Student: The target is a Bacteroidota N-acetyltransferase, possibly just one domain: MASINYRSEVLSSDPDTIERLIRSSGFFYENEIPVARSLAEETLQQGEKSGYKFIFAEQDGKTVGYAAYGFVDGTDATYDLYWIAVDDSLRGKGIGKGILLKLIQSLKEENARHLIAETSSLKKYDPTRNFYLKTGFVQQAVLPDFYRLGDDKIFFVLKLNSLTPANS

The starting binder is a nanobody: EVQLVESGGGLVQTGGSLRLSCTASGSPFAIYAFGWYRQVPGTQYELVAGISALGLTDYEDSVKGRFTISRDNAKNTLYLQMNSLKPEDTGMYYCAGKKLGRSSLSWGQGTQVTVSS

The two are predicted to dock like this:
Amino acid sequence: MASINYRSEVLSSDPDTIERLIRSSGFFYENEIPVARSLAEETLQQGEKSGYKFIFAEQDGKTVGYAAYGFVDGTDATYDLYWIAVDDSLRGKGIGKGILLKLIQSLKEENARHLIAETSSLKKYDPTRNFYLKTGFVQQAVLPDFYRLGDDKIFFVLKLNSLTPANS
Amino acid sequence: EVQLVESGGGLVQTGGSLRLSCTASGSPFAIYAFGWYRQVPGTQYELVAGISALGLTDYEDSVKGRFTISRDNAKNTLYLQMNSLKPEDTGMYYCAGKKLGRSSLSWGQGTQVTVSS
């Protein structure tokens, strides 16, 4: 029985790992891979100055899932979740939820207010939308035909802190 | 800091074509959304065409069907193909980029396009 370990440090191998995970998941288009890789590459070069943050889930010495997120410039503690991907062979075993819970824990320690996730309205993404709803996100907006005709962008928001500081 | 350098402007007759290029350095090209803006002196900047990091495009109505924005991530270069040019297309053309997660634009220095009648 292998436990899941989490790391936030980006390793030189991680751009290739990210490509593998995104491709394996089946939920992302090929044109997303260069962007997702580049966030990790910039973070390798710039460290925290990149503005991008990561959680990698590891099992038996293998990275089996990850999330990329970052601060939304010009906001009061709002963050975007750019990608969350799990190896297809391990889907349905709670790895994605574990990554998200670790991410949420890190954001609460930084007094973050909102985490934003965006996804497609296509039926293929019903599992993704259900994942966000089950983990506490609320659908807040829809941009019709954003990706293409009949394929909307849907915004999910997770509120992380109350307006009162004493809610611990 | 991303550095953006435009080229390809010039003088052309009505009905002619030009291809503008914008080469980026100093930051990963793939994480930027880009736009081409134009300005006639004494006016506000007008977004002519935009392209997201994922390649989704949008056009100002007056150029739709005549202008094509594209990107080549391998060459770190943004393009604007301008066909069927009209005198009202005359202006200084700028490329501008917005890094994922940022609110501000980074601008090039511009390239002049002049369309004669």
């Amino acid at each position: 029985m292998a436990s899941i370990n989490y790391r936030s440090e980006v390793l030189s191998s991680d751009p290739d790992t990210i490509e593998r995970l995104i491709r394996s998941s089946g939920f992302f288009y090929e044109n997303e891979i260069p962007v997702a890789r580049s966030l990790a590459e910039e973070t390798l070069q710039q460290g925290e100055k990149s503005g991008y943050k990561f959680i990698f889930a590891e099992q038996d010495g293998k990275t089996v899932g990850y999330a990329a997120y970052g601060f939304v410039d010009g906001t009061d503690a709002t963050y975007d979740l750019y990608w969350i991907a799990v190896d297809d062979s391990l889907r349905g075993k709670g790895i994605g939820k574990g990554i998200l819970l670790k991410l949420i824990q890190s954001l609460k320690e930084e007094n973050a207010r909102h985490l934003i996730a965006e996804t497609s309205s296509l039926k293929k993404y019903d599992p993704t939308r259900n994942f966000y709803l089950k983990t506490g996100f609320v659908q807040q907006a829809v941009l019709p035909d954003f990706y293409r005709l009949g394929d909307d962008k849907i915004f999910f928001v997770l509120k992380l802190n109350s307006l009162t500081p004493a809610n611990s | 800091e991303v550095q953006l350098v435009e080229s390809g402007g010039g003088l052309v007759q009505t009905g002619g074509s030009l291809r503008l290029s914008c080469t980026a350095s100093g930051s990963p090209f793939a994480i930027y959304a880009f736009g081409w803006y134009r300005q006639v002196p004494g006016t506000q900047y007008e977004l002519v065409a935009g392209i997201s990091a994922l390649g989704l495009t949008d056009y100002e109505d007056s150029v739709k069907g005549r202008f094509t924005i594209s990107r080549d991530n391998a060459k770190n270069t943004l393009y604007l193909q301008m066909n069927s040019l009209k005198p009202e297309d005359t202006g200084m053309y700028y490329c501008a980029g917005k890094k994922l997660g940022r609110s501000s634009l980074s601008w090039g220095q511009g390239t002049q396009v002049t369309v004669s009648s």

Where do they meet?

Tutor: On a helical target surface including Val35, Leu39 and Glu42, alongside strand residues Tyr82 and Trp83 and loop residues Tyr52 and Asp73. Numbering runs sequentially along each chain, without an antibody scheme. All structures and binding outcomes here are computed, not measured. Each step mutates the incumbent, the best binder so far.

Student: Binder Ile31, in CDR1, touches target Ser38, Leu39, Glu42 and Tyr52; Arg102, in CDR3, touches target Asp73. Does p.Ile31Lys with p.Arg102His sacrifice binding strength?

Tutor: Yes, predicted strength falls sharply, and no reliable pose emerges. Burying lysine's charge beside target Leu39 could be costly, as could losing arginine's charge near Asp73. The starting design stays.

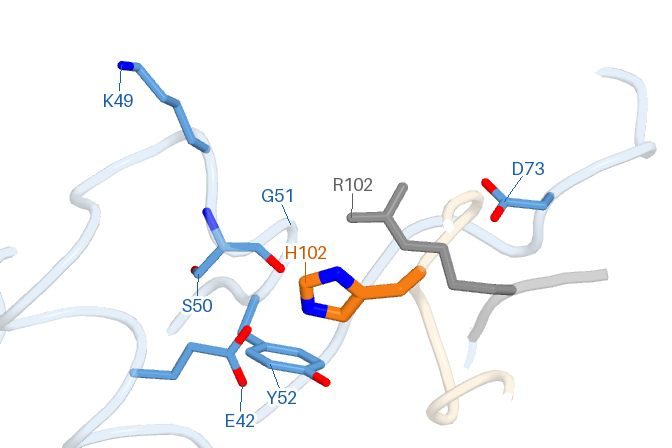
p.Arg102His near target Asp73, with the old side chain gray, the new one orange and target residues blue. Throughout, dashed lines are the polar contacts of just the one model drawn; the discussion ignores those that don't recur across predictions.

Student: Binder Pro28 contacts target Glu42, as does Ile31. I'm tempted to drop p.Pro28Lys with p.Ile31Leu. Would I miss a better binder?

Tutor: Yes, it is predicted to bind better and becomes the incumbent. Leu31 keeps isoleucine's partners. Lys28 reaches target Ser38 and Glu41, and both its backbone and binder Ser27 hydrogen-bond to Glu42. Replacing proline frees a backbone NH, which may help, though either mutation could contribute.

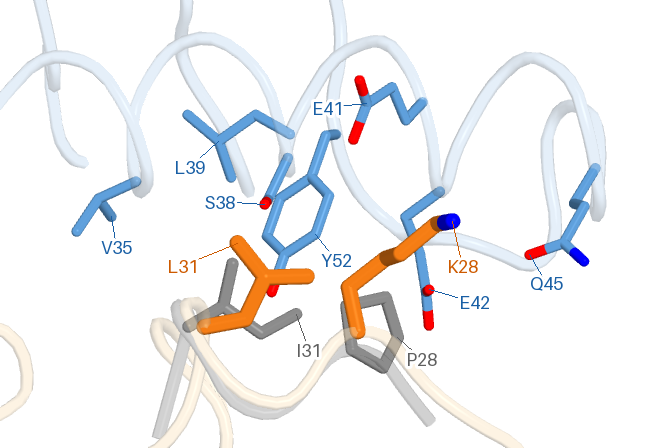
p.Ile31Leu and p.Pro28Lys among target Ser38, Leu39, Glu41 and Glu42.

Student: Binder Ser27 hydrogen-bonds to target Glu42, and Ser103 to target Asp73. Does p.Ser27Asn with p.Ser103Gln bind more tightly than the incumbent?

Tutor: No, modelled binding is weaker. Asn27 only grazes Glu42, and binder Lys28 loses its backbone bond there. Gln103 bonds only to Asp73's backbone. Short hydroxyls probably fit these carboxylates better.

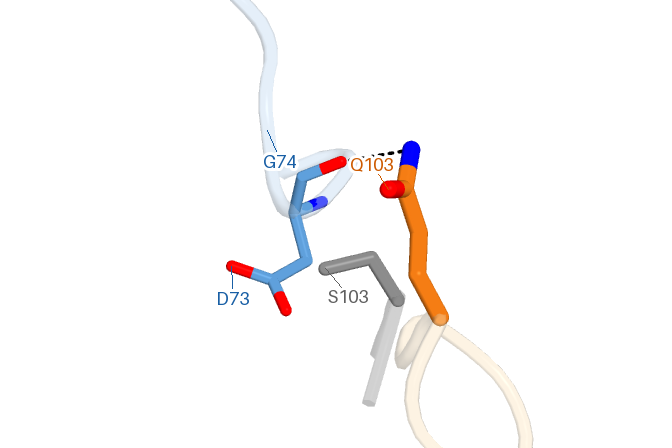
p.Ser103Gln beside target Asp73 and Gly74.

Student: Binder Leu56 skims target Tyr147. Leu100 rests against target Leu39 and Tyr82, its backbone bonded to Tyr52. Explain what p.Leu56Arg with p.Leu100Met does.

Tutor: It severely impairs predicted binding, leaving no trustworthy pose. Flexible methionine may fill that hydrophobic patch poorly, but arginine could equally be responsible.

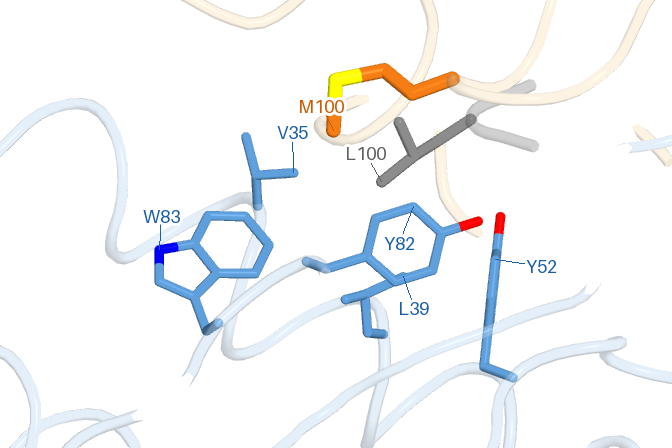
p.Leu100Met, laid onto the earlier pose, near target Leu39 and Tyr82.

Student: Binder Leu31 lies against target Leu39 and Glu42, while Gly101 bonds backbone to backbone with target Asp73. Is p.Leu31Asp with p.Gly101Leu an upgrade or a downgrade?

Tutor: A steep predicted downgrade, with no dependable placement. Aspartate might repel Glu42, and leucine might distort a turn that suits glycine.

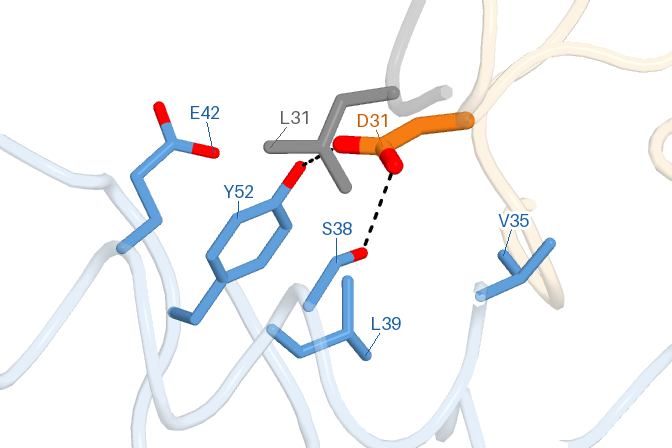
p.Leu31Asp among target Ser38, Leu39, Glu42 and Tyr52.

Student: Binder Lys28 touches target Ser38, Glu41 and Glu42; Leu100 touches target Leu39 and Tyr82. Does p.Lys28Tyr with p.Leu100Arg sacrifice strength?

Tutor: Yes, a great deal in the prediction. Tyr28 adds target Gln45 but lacks the backbone bond to Glu42. Arg100 loses Leu39, and binder Gly101 releases target Asp73. Charge in a hydrophobic patch is one plausible cause.

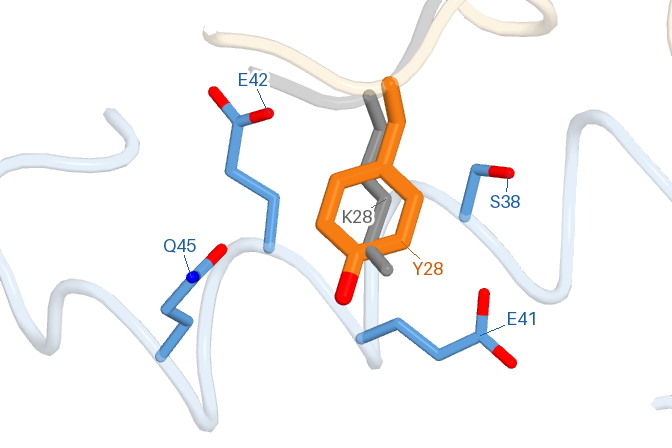
p.Lys28Tyr beside target Ser38, Glu41, Glu42 and Gln45.

Student: Binder Leu100 still meets target Leu39 and Tyr82. Would dropping p.Leu100Phe from the panel mean missing a better binder?

Tutor: Yes, computed binding improves, making this the incumbent. Phe100 keeps those contacts and the backbone bond to target Tyr52, and adds Val35 and Trp83. Binder Arg102 switches its hydrogen bond from target Ser50's backbone to Phe71's. The ring apparently fills the patch well enough to outweigh losing binder Gly101's bond to Asp73.

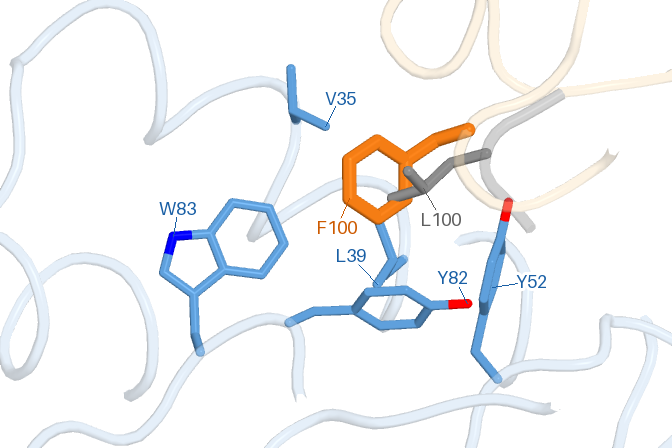
p.Leu100Phe among target Val35, Leu39, Tyr52, Tyr82 and Trp83.

Student: Binder Leu31 contacts target Ser38, Leu39, Glu42 and Tyr52. Does p.Leu31Asn bind more tightly than the incumbent?

Tutor: No, predicted binding is much weaker. Asparagine hardly reaches any of them. It is uncharged and changed alone, so this position probably needs nonpolar bulk.

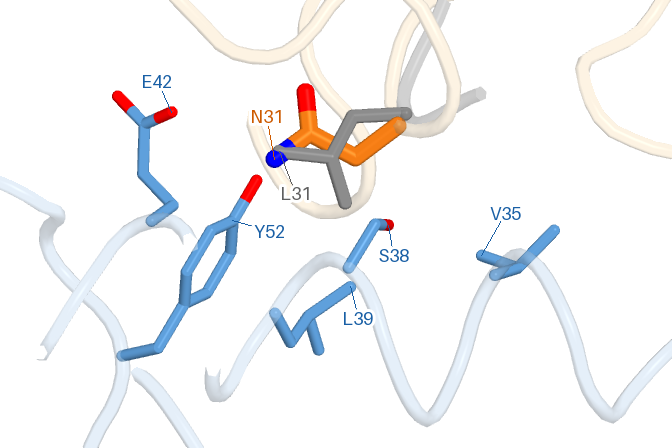
p.Leu31Asn near target Ser38, Leu39, Glu42 and Tyr52.

Student: Binder Lys99 lies against target Tyr52 and forms a salt bridge with Glu42; Phe100 occupies the hydrophobic patch. What does p.Lys99Glu with p.Phe100Met do?

Tutor: It greatly impairs modelled binding. Glu99 hydrogen-bonds to Tyr52 but brings negative charge close to Glu42, while Met100 loses target Val35 and Trp83. Binder Lys28 gains a salt bridge to Glu42 but loses its backbone bond there, and Ser27 lets go too. Repulsion and poorer packing may both matter.

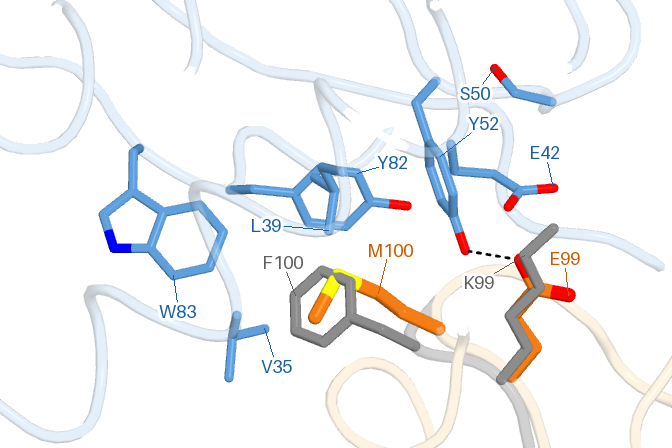
p.Phe100Met and p.Lys99Glu near target Leu39, Glu42, Tyr52 and Trp83.

Student: In CDR2, binder Ala53 brushes target Val35. Leu54 touches target Asn31 and Glu32, with a backbone bond to Asn31. Is p.Ala53Pro with p.Leu54Tyr an upgrade or a downgrade?

Tutor: A predicted upgrade, and the new incumbent. Tyr54 retains leucine's contacts and adds Val35, which Pro53 still only brushes. The ring may cover more helix and proline may stiffen the loop, but their effects aren't separated.

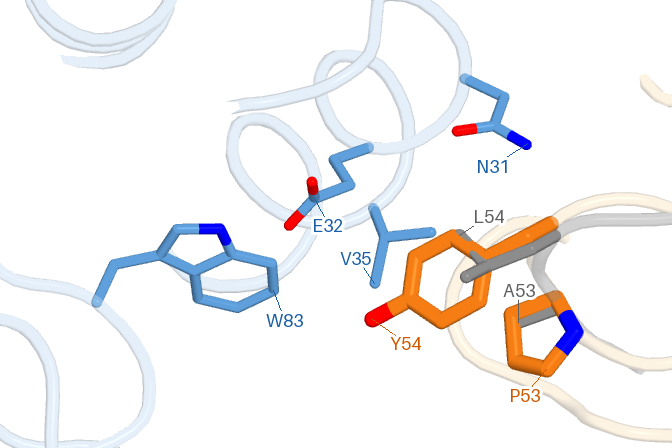
p.Leu54Tyr and p.Ala53Pro near target Asn31, Glu32 and Val35.

Student: Binder Ser27 and Lys99 hold target Glu42 by hydrogen bond and salt bridge, respectively. Does p.Ser27Ala with p.Lys99Phe sacrifice strength?

Tutor: Yes, expected strength plunges, and the binder cannot be placed reliably. Neither replacement can pair with a carboxylate, likely leaving Glu42 poorly satisfied.

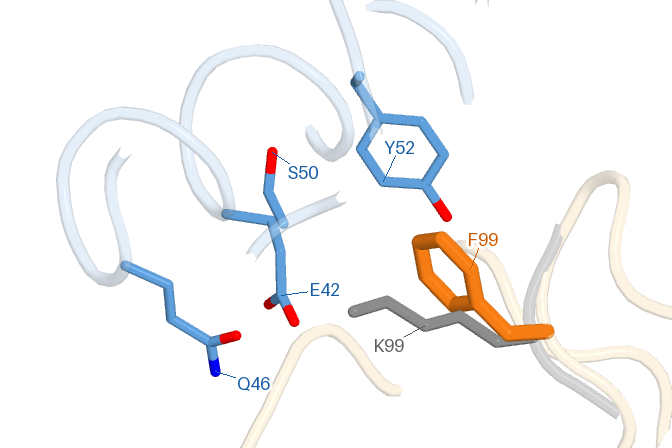
p.Lys99Phe, laid onto the earlier pose, near target Glu42 and Tyr52.

Student: Binder Ser103 hydrogen-bonds to target Asp73 through backbone and side chain. If I drop p.Ser103Asp, do I miss a better binder?

Tutor: No, drop it; predicted binding declines drastically, with no credible pose. This lone mutation replaces a hydrogen-bond donor with a carboxylate that probably repels Asp73.

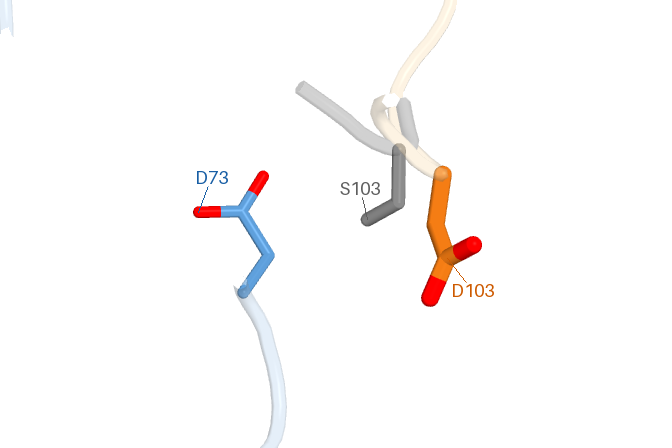
p.Ser103Asp, laid onto the earlier pose, beside target Asp73.

Student: Binder Lys28 touches target Glu41 and bonds to Glu42; Phe100 spans target Val35, Leu39, Tyr82 and Trp83. Does reverting both, p.Lys28Pro with p.Phe100Leu, tighten binding?

Tutor: No, computed binding is weaker. Pro28 loses Glu41 and cannot donate the backbone bond; Leu100 loses Val35 and Leu39. Binder Arg102's salt bridge to target Asp73 also disappears. That fits the earlier gains without apportioning credit.

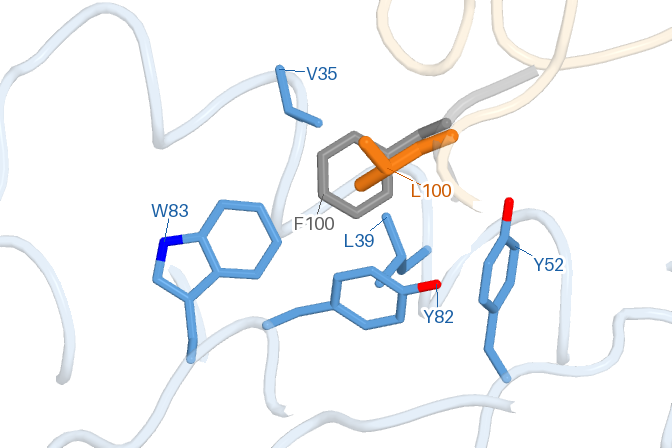
p.Phe100Leu among target Val35, Leu39, Tyr82 and Trp83.

Student: Binder Ala30 makes glancing contact with target Pro34, Val35 and Ser38. Explain what p.Ala30Leu does.

Tutor: It impairs predicted binding. Leu30 settles against Pro34, but distant binder Ser103 loses a hydrogen bond to target Asp73. Perhaps the extra bulk shifts the binder.

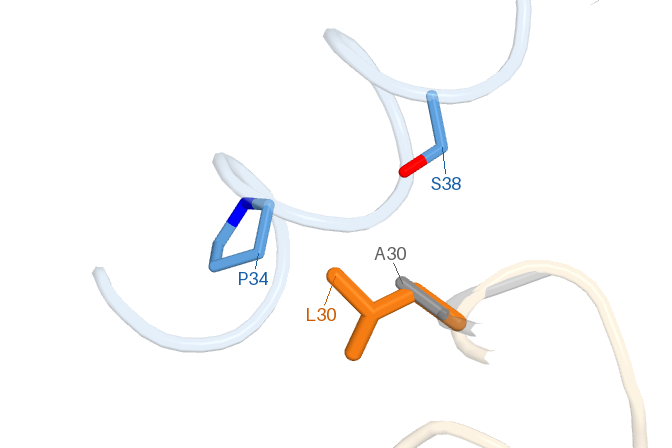
p.Ala30Leu beside target Pro34 and Ser38.

Student: Binder Pro53 skims target Val35, and Phe100 sits in the hydrophobic patch. Is p.Pro53Ile with p.Phe100Trp an upgrade or a downgrade?

Tutor: A predicted downgrade. Ile53 hardly meets Val35, and Trp100 keeps phenylalanine's partners without adding any. Binder Leu31 loses target Leu39, and Tyr54 loses target Glu32. The larger ring may displace neighbors, or the loop may miss proline.

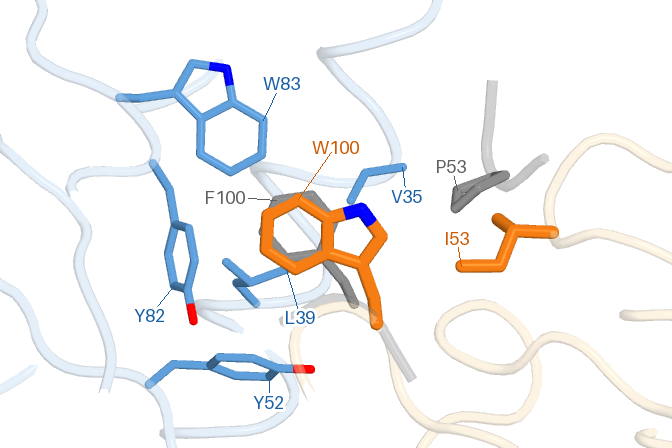
p.Phe100Trp and p.Pro53Ile near target Val35, Leu39, Tyr82 and Trp83.

Student: Which design comes out best?

Tutor: The one carrying p.Pro28Lys, p.Ile31Leu, p.Ala53Pro, p.Leu54Tyr and p.Leu100Phe. It has a confidently modelled interface and is predicted to bind far better than the start: EVQLVESGGGLVQTGGSLRLSCTASGSKFALYAFGWYRQVPGTQYELVAGISPYGLTDYEDSVKGRFTISRDNAKNTLYLQMNSLKPEDTGMYYCAGKKFGRSSLSWGQGTQVTVSS

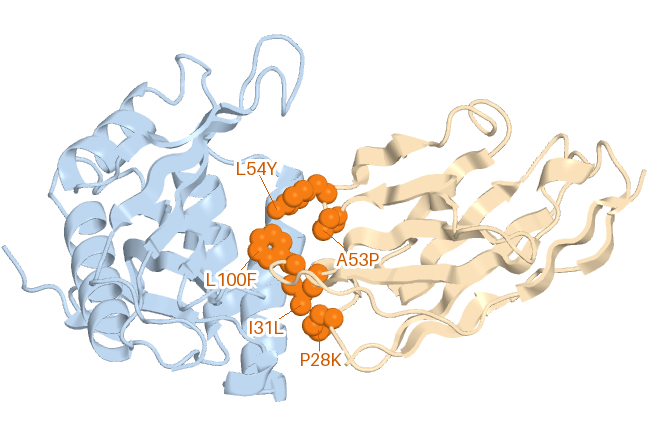
The final complex, target pale blue and binder pale orange, with side chains that differ from the start as orange spheres.

Student: What does this target want from a binder?

Tutor: The predictions favor a hydrophobic center flanked by partners for the target's acids. Binder Phe100 covers target Val35, Leu39, Tyr82 and Trp83, while binder Leu31 supplies nonpolar bulk against Leu39 and Tyr52. Target Glu42 takes hydrogen bonds from binder Ser27 and Lys28's backbone, and positive charge from Lys99. Target Asp73 pairs with binder Arg102 and Ser103. Binder Tyr54, favored together with Pro53, covers target Asn31, Glu32 and Val35.

The clearest things to avoid in the binder are a small polar residue at 31, aspartate at 103 and leucine's bulk at 30. Paired mutations also argue, less directly, against proline at 28, losing the positive charge at 99, and replacing phenylalanine at 100 with something charged, flexible or larger.